Scientist: The target is a putative adenylate kinase from Euryarchaeota.

Target sequence: MDIALTGTPGTGKTSVANILKRALPDFNVVHLNEFLIDKKLYEGRDEKRDSYMVDVDRLRKEVKRYFKSKEDLIFEGHLSHYLDADLVIVLRTNPKILKKRLESKGYSKEKVRENVEAEALDVILIESLEIHEGKVREINTTNISVLDAAGKVKDIIMGRGDYEPGKIDWSEDFF

Starting binder: MLSRIPEGMTPEERFETRKELAREWIREYRPDVRVVKSLRQLLDWVYGDDADDDDLEDLERRLQ

The two are predicted to dock like this:
Amino acid sequence: MDIALTGTPGTGKTSVANILKRALPDFNVVHLNEFLIDKKLYEGRDEKRDSYMVDVDRLRKEVKRYFKSKEDLIFEGHLSHYLDADLVIVLRTNPKILKKRLESKGYSKEKVRENVEAEALDVILIESLEIHEGKVREINTTNISVLDAAGKVKDIIMGRGDYEPGKIDWSEDFF
Amino acid sequence: MLSRIPEGMTPEERFETRKELAREWIREYRPDVRVVKSLRQLLDWVYGDDADDDDLEDLERRLQ
Repeated sequence: MDIALTGTPGTGKTSVANILKRALPDFNVVHLNEFLIDKKLYEGRDEKRDSYMVDVDRLRKEVKRYFKSKEDLIFEGHLSHYLDADLVIVLRTNPKILKKRLESKGYSKEKVRENVEAEALDVILIESLEIHEGKVREINTTNISVLDAAGKVKDIIMGRGDYEPGKIDWSEDFF
Repeated sequence: MLSRIPEGMTPEERFETRKELAREWIREYRPDVRVVKSLRQLLDWVYGDDADDDDLEDLERRLQ
């Protein structure tokens, strides 16, 4: 069973994934950022957007090639929903909280606005739903601990609870 | 874009509106072939939320 753990930057994906290494010892947790760097899958820098370019089609092909003989994988990263997966779990965080986190980490005003807007508009959820019909779940991580969020990820993997997508609507809170 | 979500709609209608605005966001910020990631996002990916200046220097070396 291959799982994509995704979400807007700042939603706690990496922290949750680190807990899952202990909580799900039969799964291999893969941080896509490390894979991407180790395989040199970035192509250059967009200086206007303070960003590095990533070819998601090449990323998907390299992941499939490298892990083809392995089972029970969790791919953690904000691009993981572009991979082939049996289950896609989207972490969601209130955009006002996300804004504070991204600002405290030194993101530019433009990049903060870009990511906060993406979360408020459900961008990663929508991308996930268009790629993986019937395989998507979402977790509201607002006001819960990393440990509690990891527990919810584990519940989804075990087929427990109601985490059907489309129930989180930030537009009322953001305006 | 966010100001374009009308008040008074049903949850389902608001979701369809957000879906259309999300597609506009994707067209503007995610070219068909490539998705971009900032240096700050890469730093957080590699070293976690508490990355320091040594981690930043290491990341910059690895990207050259």

Colleague: Every structure and binding outcome here comes from prediction, with nothing measured.

Scientist: Is any binding benefit predicted from W45E, in the binder's second helix?

Colleague: Yes, a predicted benefit. The starting binder has no reliable placement on the target, whereas with glutamate it settles, and E45 hydrogen-bonds to target N33. A smaller, polar side chain probably suits this spot better than tryptophan. This becomes the working design.

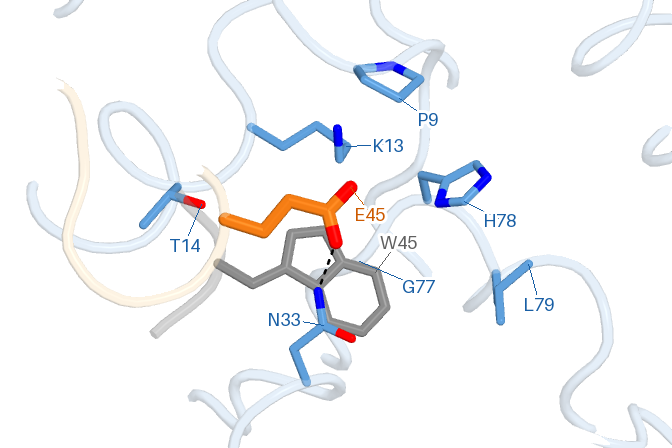
W45E near target K13, N33 and H78, with the old side chain gray, the new one orange and target residues blue. Only one of the repeated predictions is pictured each time, with dashes for its possible hydrogen bonds; only those that persist from model to model count as bonds in the text.

Scientist: Would W25F, in the first helix, bind better or worse than the working design?

Colleague: Worse, as modelled, so W25 stays. Both rings lie against target E114, E117, A118, L121 and V123, but only tryptophan has a ring NH to hydrogen-bond with the backbone of E114. Losing that bond is the likely cost.

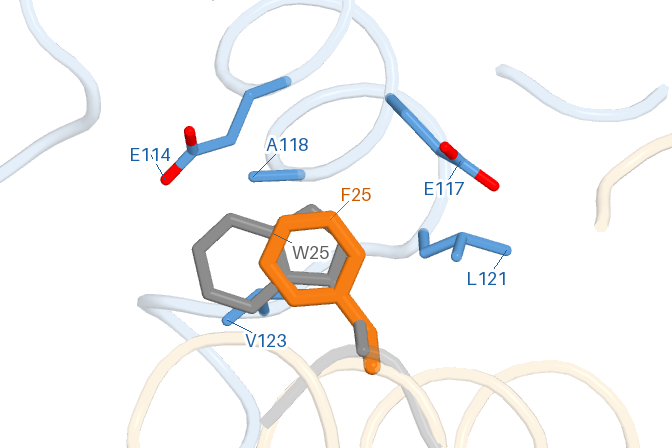
W25F with target E114, A118, L121 and V123.

Scientist: Should I expect F15I, also in the first helix, to leave binding intact or change it?

Colleague: Expect a change, much for the worse, and the edit is dropped. F15 only grazes target D122, L125, I126 and L129, yet with isoleucine the binder has no dependable placement. Such light contacts don't explain the loss; perhaps the β-branched residue disturbs the helix.

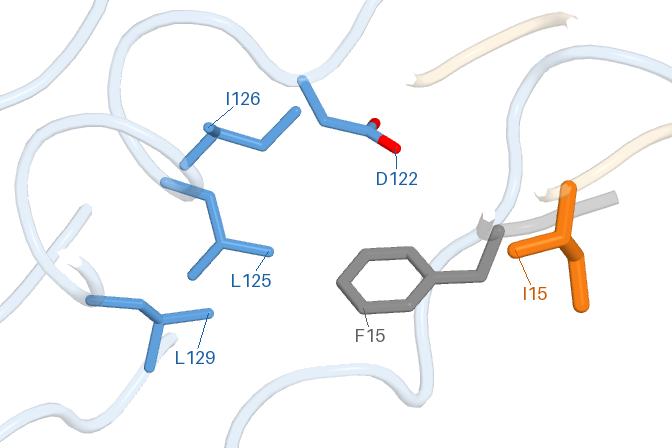
F15I with target D122, L125, I126 and L129.

Scientist: Up, down or flat: how do P6K and Q41E together affect predicted binding?

Colleague: Up, and both join the working design. In the binder's opening loop, P6 has no consistent partner, and K6 just brushes target F175. In the second helix, Q41 rests against target Y107; E41 keeps that contact, forms a salt bridge with target K111 and hydrogen-bonds to N115. The charge pairing is a plausible cause, but this step can't separate the edits.

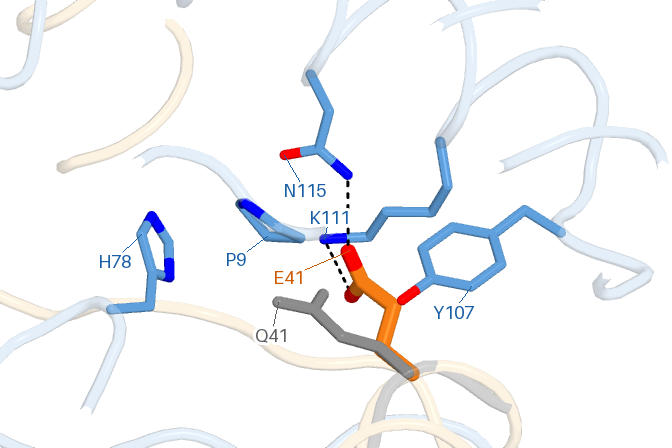
Q41E with target Y107, K111 and N115.

Scientist: If M1L and W25F were the only differences from the working design, would predicted binding remain the same?

Colleague: No, it would fall sharply, so neither is kept. At the binder's N-terminus, leucine retains methionine's contact with target L121 and adds E117. F25 again lacks the bond to the target's E114 backbone, and binder R30 loses its hydrogen bond to target Y82. The blame can't be divided from this pair alone.

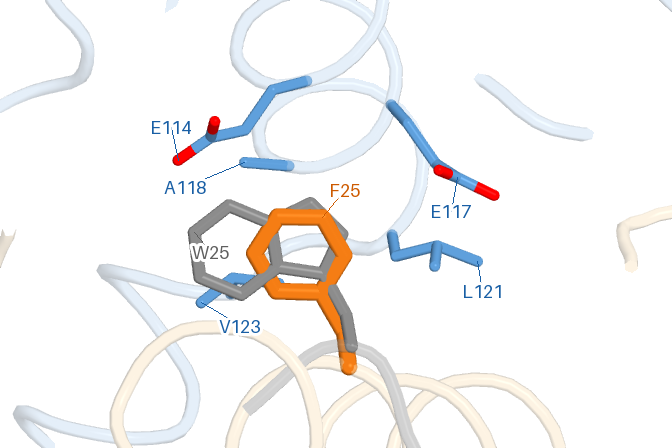
W25F with target E114, E117, A118 and L121.

Scientist: Do K37I and L42F bring any predicted benefit?

Colleague: No benefit, no harm, and the working design stands. Position 37, on the binder's strand, keeps its backbone pairing with target Y52. Isoleucine gives up lysine's hydrogen bond to target H78 and contact with Y42, and instead lies against V54 and H78. In the second helix, F42 keeps leucine's contact with target Y52 and trades Y42 for N33 and I37.

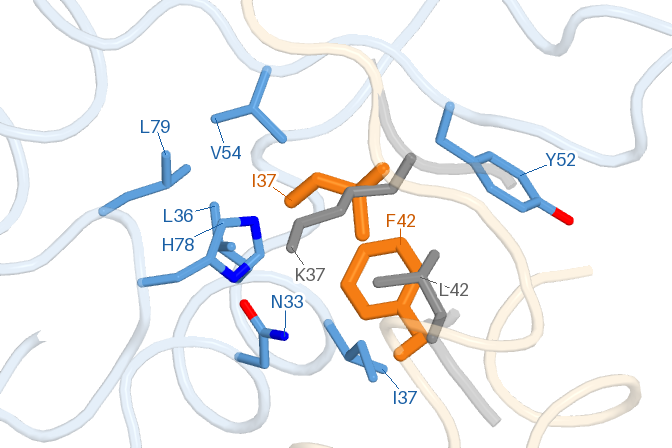
K37I and L42F with target N33, I37, Y52, V54 and H78.

Scientist: Would K37I alone bind better or worse?

Colleague: Neither; it's predicted to be about the same, and K37 stays. The backbone pairing with target Y52 persists, and nonpolar contact with V54 and H78 may offset the lost hydrogen bond. By comparison, L42F seems to have made little difference in the previous step.

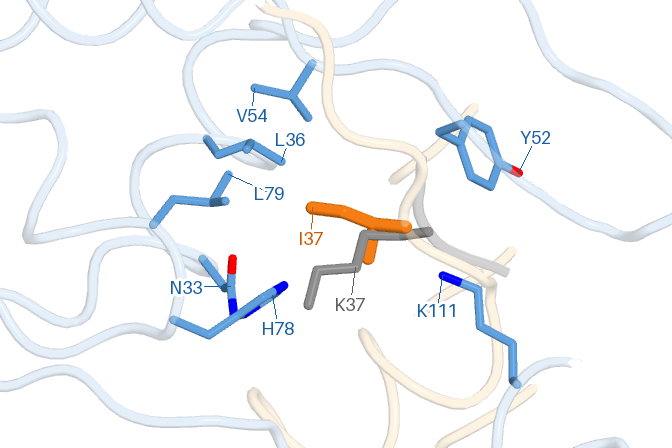
K37I with target Y52, V54 and H78.

Scientist: Should I expect W25F by itself to leave the present working design's binding intact?

Colleague: No, expect it to weaken, so tryptophan remains. The ring contacts survive, and the bond to the target's E114 backbone disappears once more. The drop is smaller than with M1L included, which suggests that M1L added harm of its own.

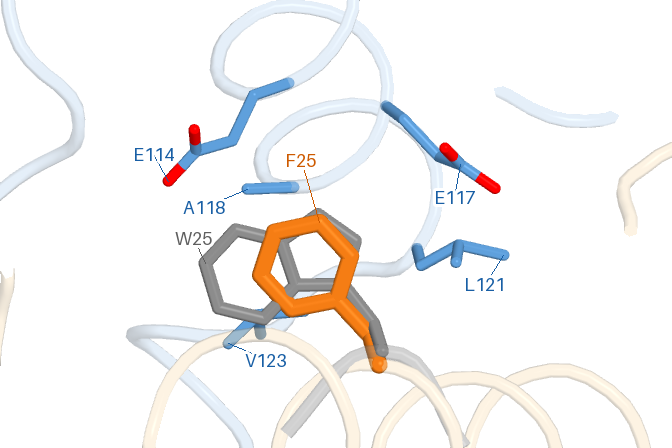
W25F with target E114, E117, L121 and V123.

Scientist: Is R18W, in the first helix, predicted to send binding up, down or flat?

Colleague: Far down, and it's discarded. R18 lies against target L121 and forms salt bridges with D122 and D169. With tryptophan, the binder can no longer be placed with any certainty. A bulky, neutral ring presumably can't replace a positive charge between two aspartates.

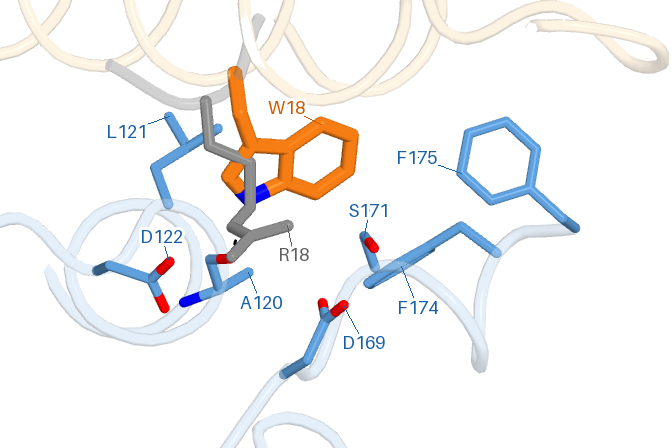
R18W with target L121, D122 and D169.

Scientist: With only I5M and K37L changed, would modelled binding remain the same?

Colleague: Yes, roughly, and neither is adopted. In the opening loop, methionine keeps isoleucine's contact with target S171 and reaches F175, while binder E7 loses touch with F175. L37 behaves like the earlier isoleucine, pairing with the target's Y52 backbone and meeting V54 and H78 without lysine's side-chain hydrogen bond.

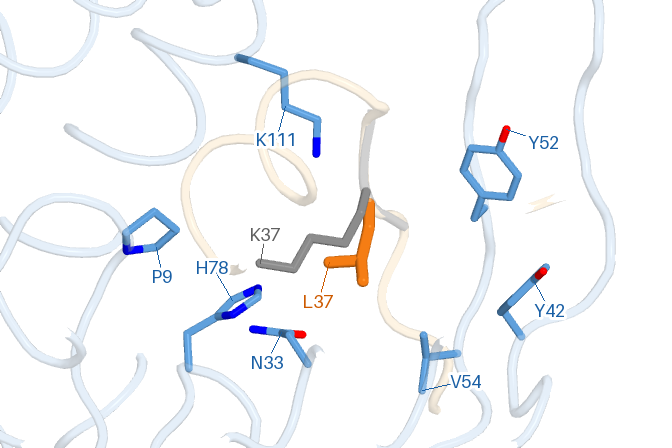
K37L with target Y42, Y52, V54 and H78.

Scientist: Any predicted benefit from V36S, on the binder's strand?

Colleague: No gain and no loss, so V36 stays. Serine swaps valine's contact with target R45 for contact with M53 and a hydrogen bond to S51. The backbone hydrogen bond to target K111 holds with either, which may be why the swap is tolerated.

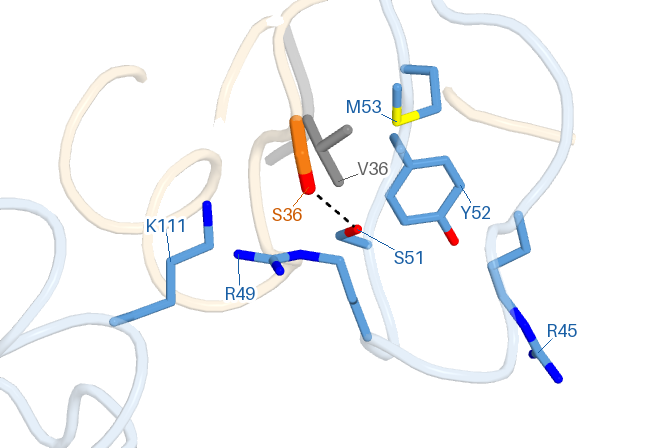
V36S with target R45, S51, M53 and K111.

Scientist: Would E41D bind better or worse than the working design?

Colleague: Worse, by prediction, and E41 is retained. Aspartate still forms the salt bridge with target K111, but loses the snug fit against Y107 and K111 and the hydrogen bond to N115. Binder V36 also loses its bond to K111. The charge is unchanged, so glutamate's extra reach appears to matter.

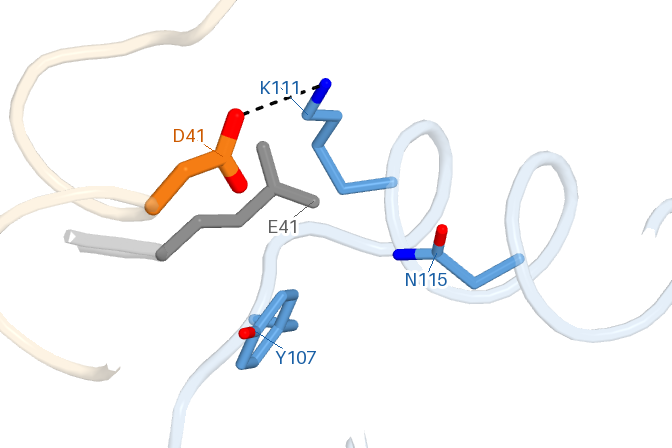
E41D with target Y107, K111 and N115.

Scientist: Should I expect L42A to preserve binding or change it?

Colleague: Expect a change for the worse, so leucine stays. Binder L42 nestles against target Y42 and Y52. Alanine reaches neither, making only a backbone hydrogen bond to target N33, and binder K37 and L39 lose contacts too. Since phenylalanine was tolerated alongside K37I, the site probably needs hydrophobic bulk.

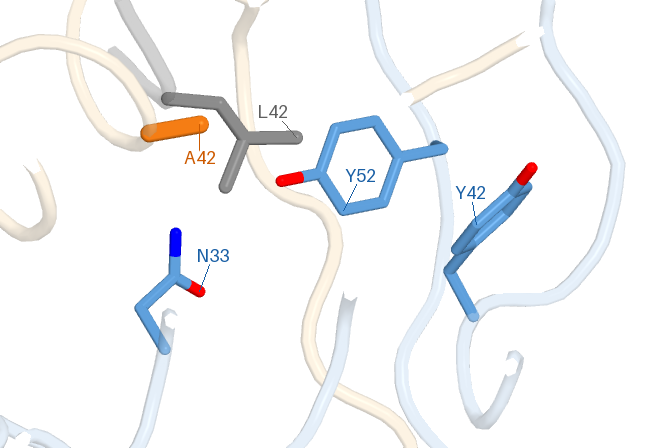
L42A with target N33, Y42 and Y52.

Scientist: Up, down or flat for E45Y with L63V?

Colleague: Steeply down in the prediction; both are rejected. Y45 touches target N33 without glutamate's hydrogen bond. In the third helix, V63 keeps leucine's contact with target Y52 but loses I37. Backbone bonds from binder V33 and V36 also vanish. An aromatic at 45 recalls the starting tryptophan, though either edit could be responsible.

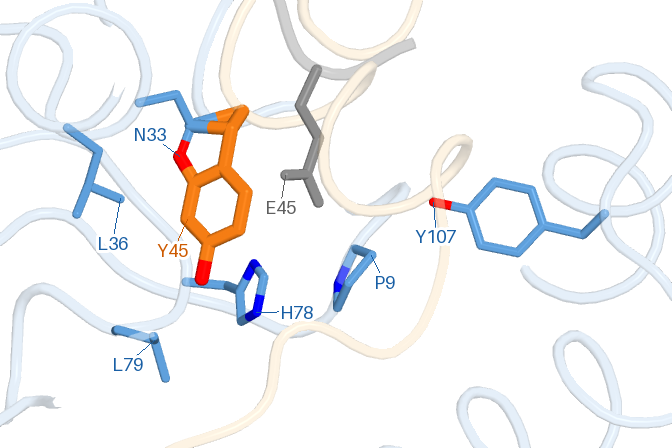
E45Y with target P9, N33, H78 and Y107.

Scientist: If E7P were the only difference, would predicted binding remain the same?

Colleague: Yes, about the same, and it isn't carried forward. Glutamate and proline both rest against target F175, so this opening-loop position doesn't seem to need a charge.

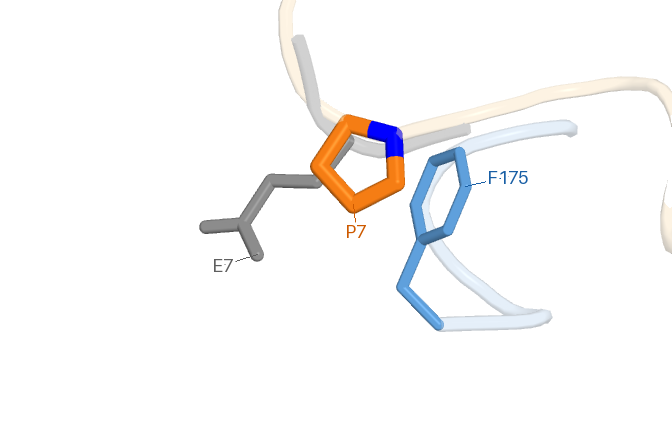
E7P with target F175.

Scientist: Is there a predicted benefit from V46N with D49Y?

Colleague: None. The pair is a liability and is set aside. In the second helix, V46 only skims target N33, E34 and I37, while asparagine contacts N33 and I37 and hydrogen-bonds to N33. In the following loop, Y49 touches target K105 but forfeits aspartate's salt bridge to it. That loss may outweigh the new bond, though the edits aren't separated.

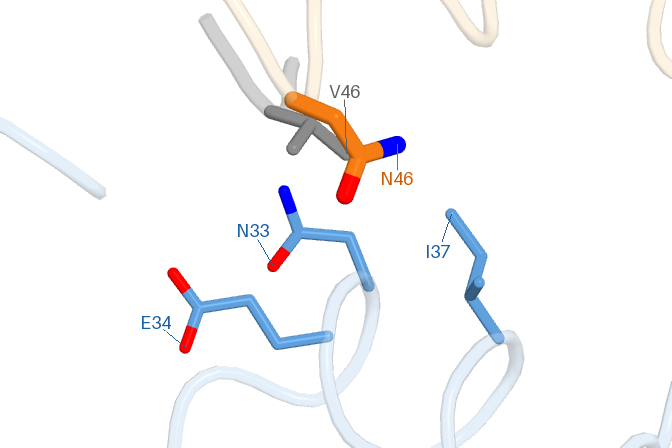
V46N with target N33, E34 and I37.

Scientist: Would V36L with E41L bind better or worse?

Colleague: Worse, as computed, so neither is kept. L36 spreads over target D46, R49, S51 and M53 but loses valine's R45 contact and the backbone bond to K111. L41 turns to target P9 and H78, abandoning Y107, the K111 salt bridge and the N115 bond. Losing those polar links is a likely cause, consistent with E41D, but V36L may contribute.

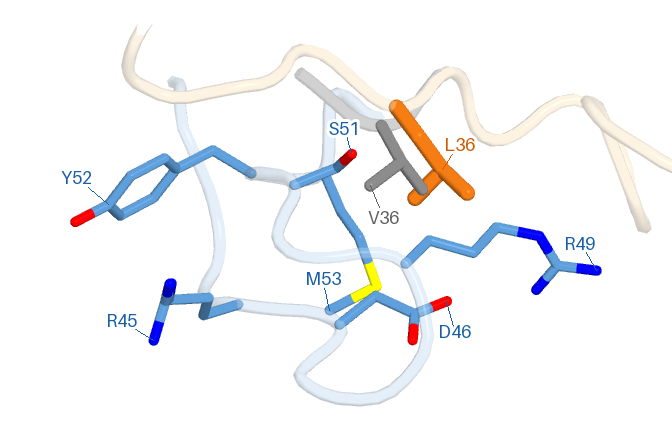
V36L with target R45, D46, R49, S51 and M53.

Scientist: Should I expect V33G, in the loop just before the binder's strand, to leave binding intact or change it?

Colleague: Expect a change, much for the better, and it enters the working design. V33 makes a backbone hydrogen bond with target V56, whereas glycine only brushes V54, D55 and V56. The contacts don't explain the gain. Glycine may allow a backbone shape that seats the neighbouring strand more comfortably.

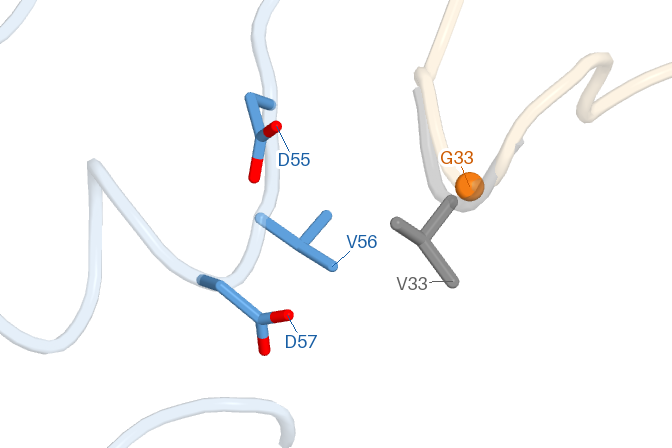
V33G with target D55, V56 and D57.

Scientist: Does I5M alone move predicted binding up, down or flat?

Colleague: Flat, so I5 stays. Here isoleucine contacts target S171 and F174, and methionine contacts S171 and F175. One hydrophobic contact seems to stand in for another.

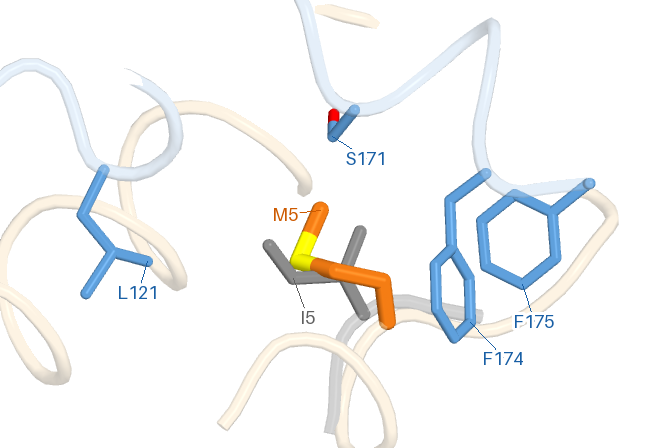
I5M with target S171, F174 and F175.

Scientist: Which design comes out best overall?

Colleague: The one carrying P6K, V33G, Q41E and W45E. It is predicted to bind far better than the start, with a confidently modelled interface.

Final binder: MLSRIKEGMTPEERFETRKELAREWIREYRPDGRVVKSLRELLDEVYGDDADDDDLEDLERRLQ

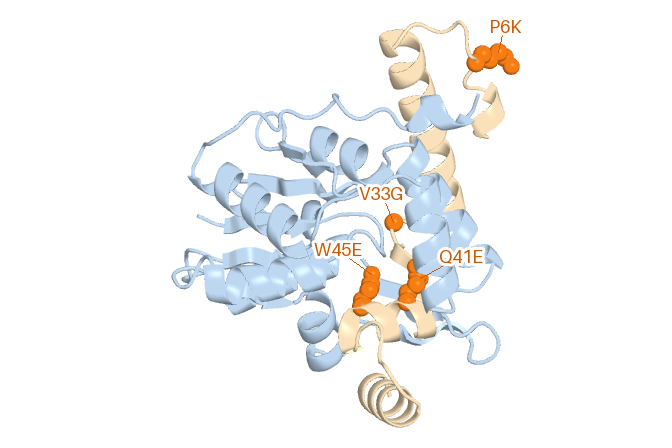
The final complex, with the target pale blue, the binder pale orange and side chains that differ from the start as orange spheres.

Scientist: So what does this target want from a binder?

Colleague: On the first helix, the predictions favor arginine at 18 between target D122 and D169, and tryptophan at 25, covering A118, L121 and V123 while bonding to the E114 backbone. They also favor keeping F15, despite its light contacts.

The binder's strand pairs through its backbone, V35 with target V54 and K37 with target Y52. Serine is tolerated at 36 and isoleucine or leucine at 37, while glycine is strongly favored over valine at 33. In the opening loop, methionine at 5 and proline at 7 make little difference.

On the second helix, the predictions favor glutamate at 41 to reach target K111 and N115, a sizeable hydrophobic residue at 42 against target Y52, and glutamate at 45 facing target N33. Binder D44 and D49 both pair with target K105, though neither was changed alone.

They argue against shortening 41 or 42, removing the ring NH at 25, and putting tryptophan at 18 or 45 or isoleucine at 15. Added contacts often bring no predicted gain when an existing hydrogen bond or salt bridge is given up for them.